Researcher: The target is the Helitron helicase-like domain-containing protein from Araneus ventricosus.

Target sequence: MQGFLEGDQHWYDTLNETIQTRAPFQLRLLFATICGFGKVNNIPELWFRYKDALSEDFVRQYSEDSGPQYALAEIEEFLKYYNSNS

Starting binder: DELNIKDYEKVLFNLFAIDDDTYELIILKAEKNGKAYAIPIKVNKKEALKIIKKIIKNASVSEKDAEKLIKLVKKDPRKSQKLQLKIIKKLKQ

The predicted pose of the binder on its target:
């Protein structure tokens, strides 16, 4: 099987463009909105690629070990509110 | 770059302030054929309000909330996230 399986390239393109101008807390809202829209094929890969940008402020505030966990918790809170079910 | 909302199954957005009178409006679209994508655009206040009003036209979102959002994303970005989530939730309904 070649790499013709559909990817999430347009979500990556969108996040790459916004990462240059958005603070981490804004990127987390965008990430949650993209995920809650329900059209992402590989959410774990999307998280992995942008984990550092999504967590930058929490890593600075707390630690490299816990920063990403705070970022995920906020994203999950947004998804829960957005969908009433996260 | 057409914003013909009637051709889409679902449309959502996020709004962020960039600088003085510049906003980034990120429009998420799902076409009836299943295709979905985002369109990030940079707009001034007037353009942002015009587009957002079109998106919310048939939803239970007031134009007053759209006006509040545009003020809040610049004045108090963190507070604006709650309003933005409220608007998005209503757009899904």
């Amino acid at each position: 099987m070649q790499g013709f399986l559909e990817g999430d390239q347009h979500w990556y393109d969108t996040l790459n463009e916004t990462i240059q101008t958005r603070a981490p807390f804004q990127l987390r809202l965008l990430f949650a909105t993209i995920c809650g829209f329900g059209k992402v094929n590989n959410i774990p890969e999307l998280w992995f690629r942008y984990k550092d940008a999504l967590s930058e402020d929490f890593v600075r505030q707390y630690s490299e070990d816990s920063g990403p966990q705070y970022a995920l918790a906020e994203i999950e809170e947004f998804l829960k509110y957005y969908n009433s079910n996260s | 770059d057409e914003l013909n909302i009637k051709d889409y199954e679902k449309v959502l957005f996020n709004l962020f302030a960039i600088d003085d009178d510049t906003y980034e409006l990120i429009i998420l679209k799902a076409e009836k054929n299943g295709k979905a994508y985002a369109i990030p655009i940079k707009v001034n206040k007037k353009e942002a309000l015009k587009i957002i009003k079109k998106i919310i036209k048939n939803a239970s979102v007031s134009e007053k909330d759209a006006e509040k959002l545009i003020k809040l994303v610049k004045k108090d970005p963190r507070k604006s996230q709650k309003l933005q989530l409220k608007i998005i939730k209503k757009l899904k309904q």

Modeller: Every structure and effect described here is computed rather than measured.

Researcher: The first binder variant has methionine in place of Asn14, proline in place of Ala17, glutamine in place of Ile18 and tyrosine in place of Pro40. Asn14 touches target Leu30 and hydrogen-bonds to target Thr33. Ala17's backbone bonds to target Arg22, which Ile18 grazes, and Pro40 meets target Glu17. What happens?

Modeller: It ranks worse, so the start remains the working design. Met14 touches target Leu29, Leu30 and Thr33 without the hydrogen bond, while Tyr40 adds a bond to target Thr14's backbone. Contacts at binder positions 17 and 18 persist. No single mutation can be blamed.

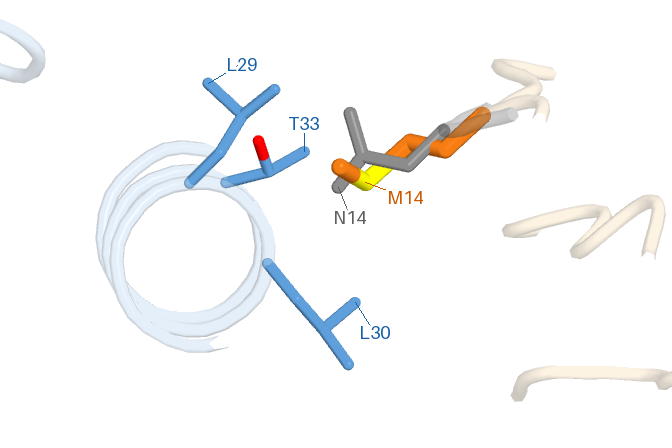
Methionine in place of Asn14 near target Leu29, Leu30 and Thr33, with the old side chain gray, the new orange and target residues blue. In every panel, a dashed line is a polar contact in that particular model; the text follows the consensus of the predictions, so the two can differ.

Researcher: What about valine in place of Leu12 and threonine in place of Ala36? Leu12 rests against target Phe37. Ala36 touches target Lys39 and bonds through its backbone to target His10.

Modeller: The pair is predicted to be neutral and is not kept. Val12 still reaches target Phe37, and Thr36 keeps the backbone bond while adding one to target Lys39's backbone. Preserving the original contacts probably explains the tolerance.

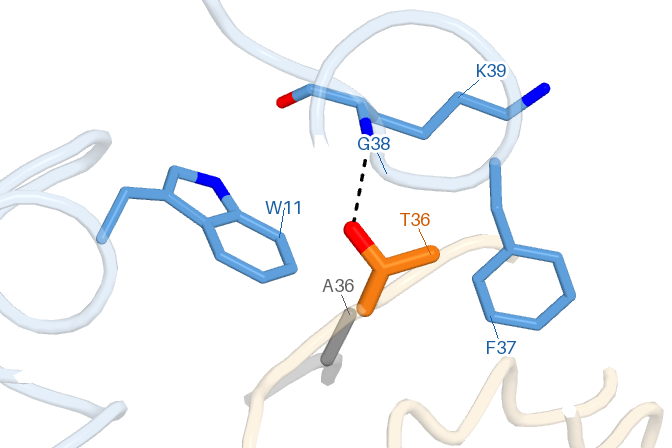
Threonine in place of Ala36, beside target Trp11, Gly38 and Lys39.

Researcher: And histidine in place of Phe16, with isoleucine in place of Leu28? Phe16 contacts target Arg22, Gln26 and Leu30; Leu28 sits among target Trp11, Thr33, Ile34 and Phe37.

Modeller: They are predicted to be tolerated, leaving the working design unchanged. His16 hydrogen-bonds to target Arg22 and the backbone of target Thr21, while Ile28 only grazes target Trp11 and Thr33. New polar contacts may offset lost packing.

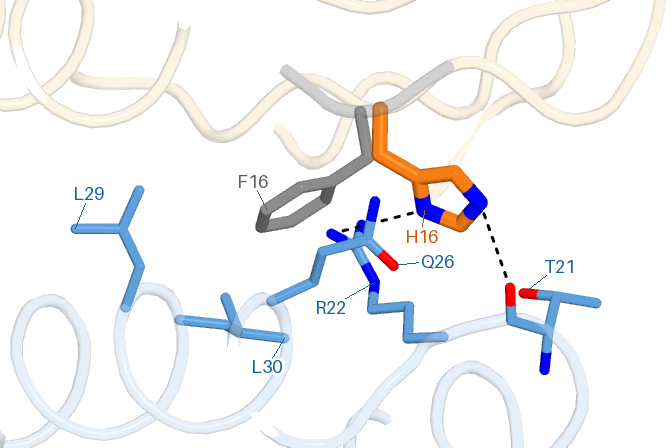
Histidine in place of Phe16, near target Thr21, Arg22 and Gln26.

Researcher: Suppose we have glutamine in place of Phe16, beside target Arg22, Gln26 and Leu30, and serine in place of Ala36, beside target His10 and Lys39?

Modeller: That ranks about the same and is not adopted. Gln16 hydrogen-bonds to target Gln26, and Ser36 to target Lys39's backbone. Binder position 16 seems not to need a ring, perhaps because its neighbours are partly polar.

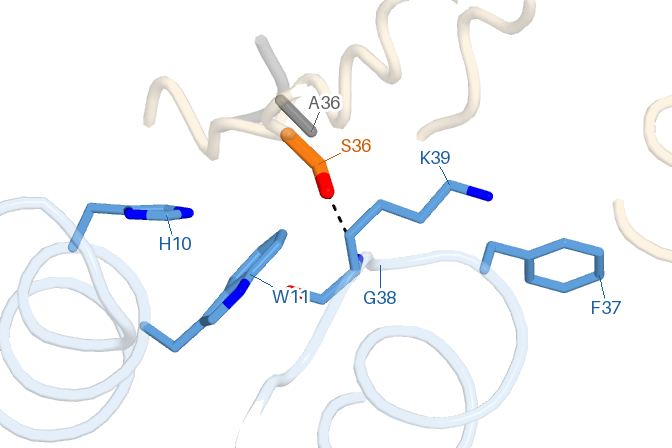
Serine in place of Ala36, near target His10 and Lys39.

Researcher: Next come lysine in place of Ala36, glutamate in place of Tyr37, glutamine in place of Pro77 and glutamate in place of Lys89. The first two originals contact target His10, Pro77 meets target Phe25, and Lys89 hydrogen-bonds to target Ser84.

Modeller: This is predicted to be strongly damaging. The bonds to target His10 and Ser84 disappear and Glu37 scarcely reaches the target, although Gln77 still meets target Phe25. Losses on both the binder's third strand and its third helix may add up.

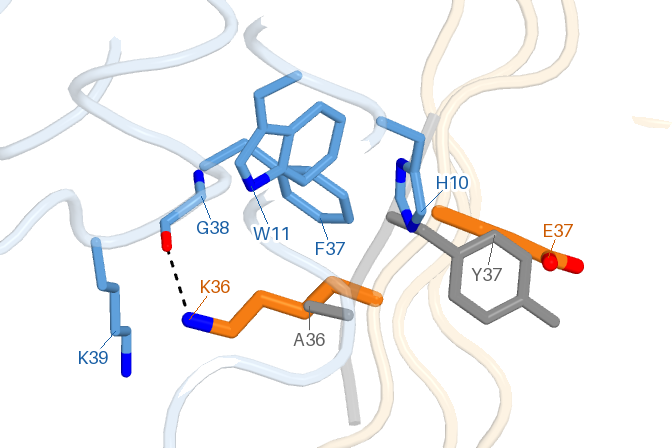
Lysine in place of Ala36 and glutamate in place of Tyr37, near target His10, Trp11 and Gly38.

Researcher: How about methionine in place of Leu85 and valine in place of Ile88? On that helix, Leu85 nestles among target Leu29, Phe78, Tyr81 and Tyr82, and Ile88 touches target Tyr82.

Modeller: The variant ranks better and becomes the working design. Both positions keep their partners. Flexible methionine may fit this largely aromatic patch more comfortably beside a smaller valine, but the contacts do not settle the reason.

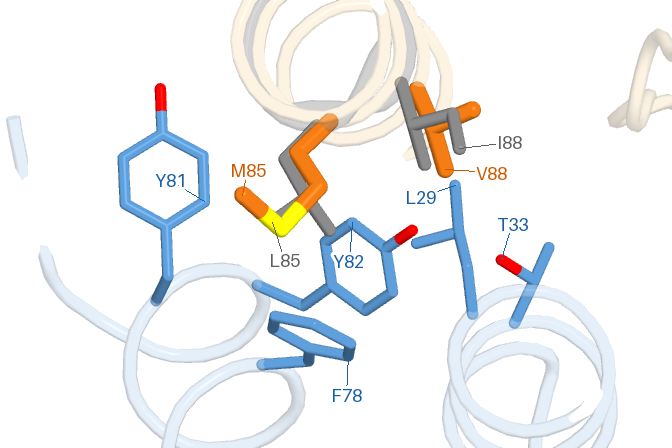
Methionine in place of Leu85 and valine in place of Ile88, with target Leu29, Phe78, Tyr81 and Tyr82.

Researcher: Now take alanine in place of Leu12, alanine in place of Lys29, lysine in place of Arg78 and leucine in place of Met85. Leu12 touches target Phe37, which binder Lys29 grazes; Arg78 meets target Phe25, and Met85 occupies the aromatic patch.

Modeller: Together they are predicted to be neutral, and none is carried forward. All four positions retain their partners. Leucine appears acceptable at binder position 85, which cautions against crediting methionine alone for the previous gain.

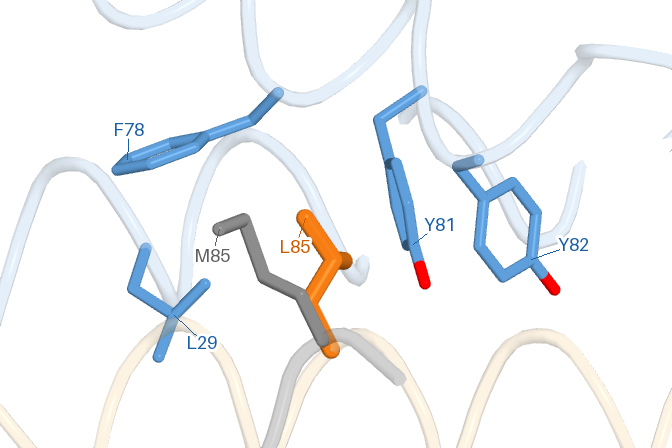
Leucine in place of Met85, among target Leu29, Phe78, Tyr81 and Tyr82.

Researcher: What of leucine in place of Asn14 and phenylalanine in place of Leu28? Asn14 now touches only target Leu30, while Leu28 contacts target Trp11, Thr33, Ile34 and Phe37.

Modeller: They rank far worse. Leu14 reaches target Leu29, Leu30 and Thr33, but Phe28 loses target Ile34, and binder Ile26 and Ala38 lose target Thr14. The ring may be too bulky for the sheet to sit closely, though Leu14 could also contribute.

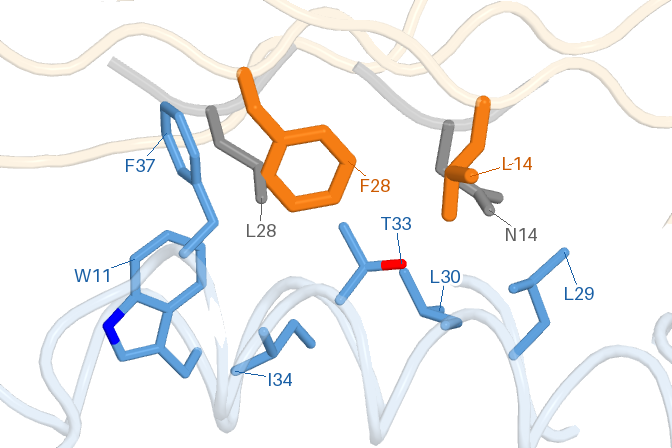
Phenylalanine in place of Leu28 and leucine in place of Asn14, near target Trp11, Leu30, Thr33 and Phe37.

Researcher: Consider threonine in place of Asn14, leucine in place of Phe16, lysine in place of Met85 and arginine in place of Lys89. Respectively, the originals contact the target at Leu30; Arg22 and Gln26; the aromatic patch; and Tyr81, Tyr82 and Ser84.

Modeller: The set is predicted to be severely deleterious. No reliable bound arrangement emerges, so new contacts are unknown. Burying lysine's charge in the aromatic patch is one plausible cause.

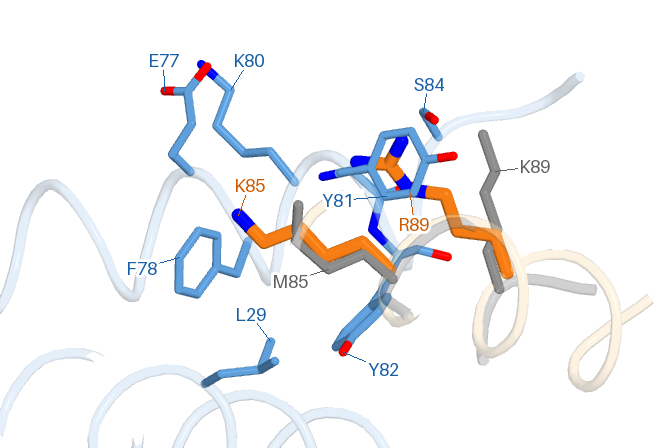
Lysine in place of Met85 and arginine in place of Lys89, overlaid on the earlier design's pose near target Phe78, Tyr81, Tyr82 and Ser84.

Researcher: And arginine in place of Pro40, with leucine in place of Arg78? Pro40 lies against target Glu17, and Arg78 against target Phe25.

Modeller: That ranks far worse, and the binder cannot be placed with confidence. An arginine near a glutamate might suggest a salt bridge, but there are no dependable contacts to support one or explain the decline.

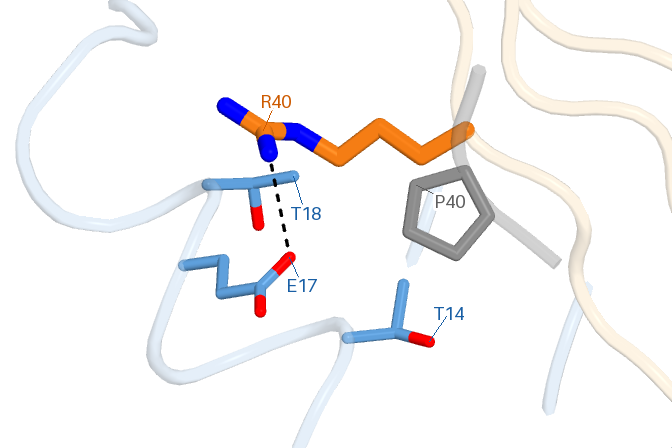
Arginine in place of Pro40, near target Thr14, Glu17 and Thr18.

Researcher: Another variant has valine in place of Ile18, valine in place of Ala38, proline in place of Gln84 and asparagine in place of Gln93. Ala38 touches target Trp11 and Thr14, and Gln84 touches target Leu29; the others lack steady partners.

Modeller: It is predicted to be highly damaging, leaving the docking uncertain. Proline could disrupt the third helix because it lacks a backbone hydrogen-bond donor, and valine could crowd a space suited to alanine.

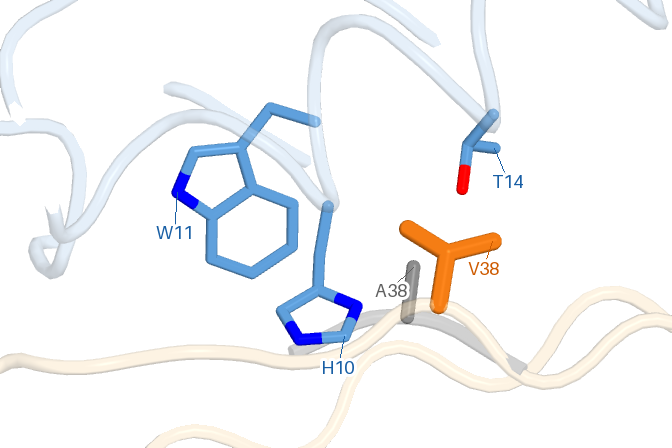
Valine in place of Ala38, overlaid on the earlier design's pose near target His10, Trp11 and Thr14.

Researcher: What follows from aspartate in place of Ile18, leucine in place of Lys29, isoleucine in place of Pro40 and methionine in place of Lys92? Ile18 has no steady partner, Lys29 grazes target Phe37, and Pro40 meets target Glu17. Lys92 touches target Tyr82 and bonds to target Gly36's backbone.

Modeller: This is predicted to be advantageous, and all four enter the working design. Asp18 forms a salt bridge with target Arg22, Ile40 contacts target Thr14 and Glu17, and Met92 lies against target Gly36 and Tyr82. Binder Leu29 stays peripheral. Charge pairing and nonpolar packing may both help, though their shares are unknown.

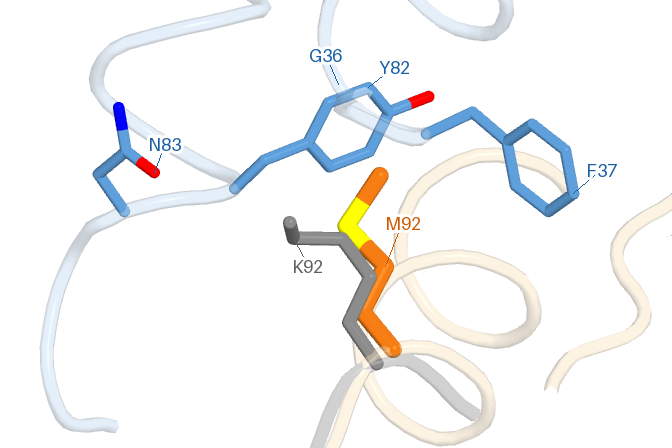
Methionine in place of Lys92, near target Gly36 and Tyr82.

Researcher: Then take valine in place of Lys10, tyrosine in place of Arg78, arginine in place of Met85 and alanine in place of Lys89. Lys10 touches target Phe37 and bonds to its backbone, Arg78 meets target Phe25, and Met85 occupies the aromatic patch. Lys89 now hydrogen-bonds to target Tyr81, Ser84 and Ser86.

Modeller: The result ranks far worse, with no trustworthy placement. As with lysine earlier, a charge at binder position 85 may be costly. Valine and alanine also cannot replace the lysines' side-chain hydrogen bonds.

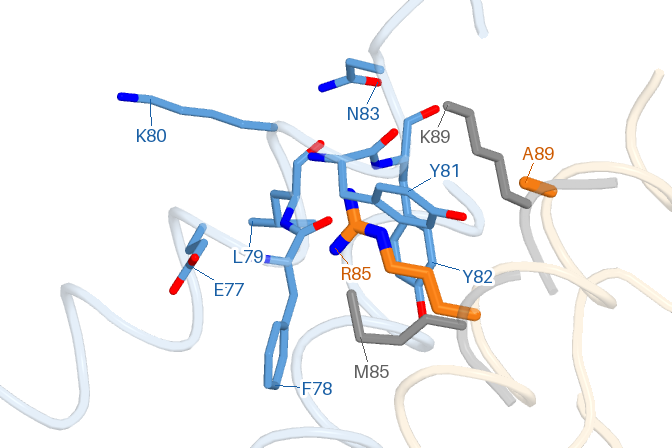
Arginine in place of Met85 and alanine in place of Lys89, overlaid on the earlier design's pose near target Phe78, Tyr81 and Tyr82.

Researcher: How about asparagine in place of Ile26, valine in place of binder Leu29, asparagine in place of Gln84 and tryptophan in place of Val88? In order, the originals touch the target at Thr18 and Leu30; Phe37, faintly; Leu29; and Tyr82.

Modeller: These are predicted to be strongly deleterious, and no convincing complex emerges. Asn26 may spoil a nonpolar contact, while tryptophan may be too large where isoleucine and valine both fit.

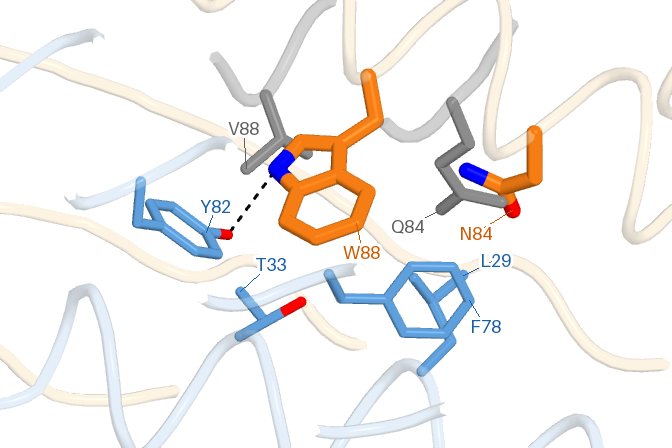
Tryptophan in place of Val88 and asparagine in place of Gln84, near target Leu29, Thr33, Phe78 and Tyr82.

Researcher: Consider tyrosine in place of Lys10, tyrosine in place of Glu24, valine in place of binder Leu29 and glutamate in place of Lys89. Lys10 and Leu29 lie by target Phe37. Glu24 hydrogen-bonds to target Thr21 and pairs with target Arg22, while Lys89 bonds to the target's C-terminal stretch.

Modeller: This ranks far worse. Tyr10 preserves its contacts and Val29 has no steady one. Tyr24 touches target Arg22 but loses the salt bridge and hydrogen bond. Glu89 bonds to target Tyr81 but loses the backbone bonds, probably because it cannot donate to carbonyls. These polar losses likely matter.

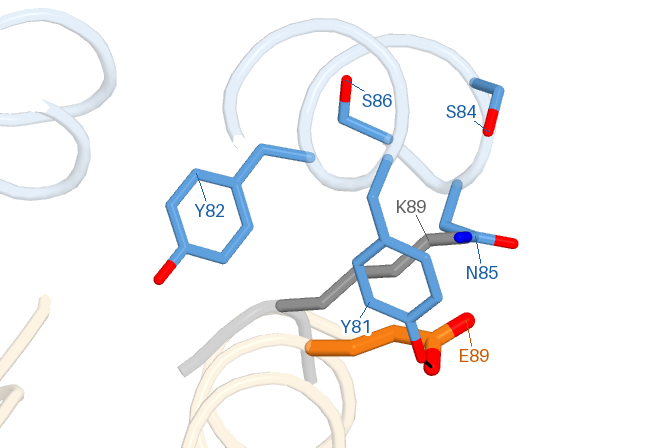
Glutamate in place of Lys89, near target Tyr81, Ser84 and Asn85.

Researcher: And tryptophan in place of Lys10, leucine in place of Tyr37, glutamine in place of Pro77 and phenylalanine in place of Met85? The originals meet the target's Phe37, His10, Phe25 and aromatic patch, respectively.

Modeller: The combination is predicted to be very damaging. Leu37 and Gln77 keep their partners, but Trp10 loses the bond to target Phe37's backbone, and Phe85 loses target Leu29. A rigid ring may suit the patch poorly, although that mutation is not isolated.

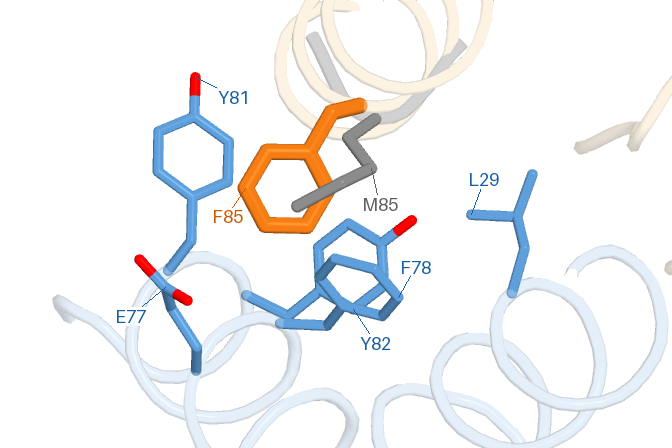
Phenylalanine in place of Met85, among target Leu29, Phe78, Tyr81 and Tyr82.

Researcher: Which design is best overall?

Modeller: The working design carrying Asp18, Leu29, Ile40, Met85, Val88 and Met92. It ranks far better than the start, and its interface is confidently predicted.

Final sequence: DELNIKDYEKVLFNLFADDDDTYELIILLAEKNGKAYAIIIKVNKKEALKIIKKIIKNASVSEKDAEKLIKLVKKDPRKSQKLQMKIVKKLMQ

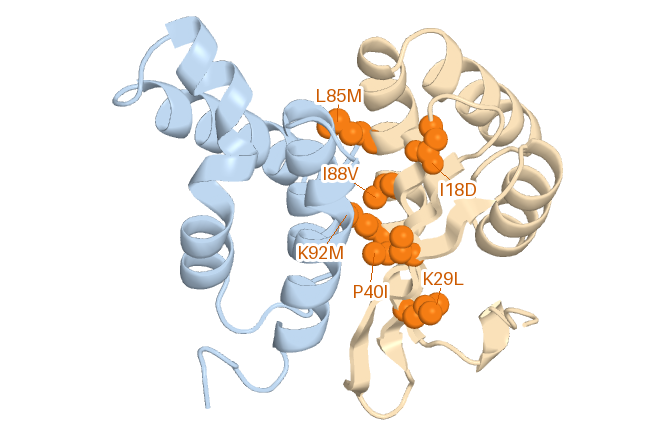
The whole final complex, with the target pale blue, the binder pale orange and side chains differing from the start as orange spheres.

Researcher: What does this target want from a binder?

Modeller: On the binder's third helix, the predictions favor methionine or leucine at 85 against target Leu29, Phe78, Tyr81 and Tyr82. They also favor modest nonpolar side chains at 88 and 92, and lysine at 89 to donate hydrogen bonds to the target's backbone.

On the binder's sheet, they favor aliphatic packing from Ile26, Leu28, Ala38 and Ile40. Polar contacts surround it: Lys10 to target Phe37's backbone, Asn14 to target Thr33, and the acidic Glu24 and loop residue Asp18 to target Arg22. Binder positions 12 and 16 appear more forgiving.

They disfavor binder variants with positive charge or a ring at 85, large aromatics at 28 or 88, proline at 84 or arginine at 40, and those that give up Lys10, Asn14, Glu24, Ile26 or Lys89. Because every variant combines mutations, each single-position preference remains an inference.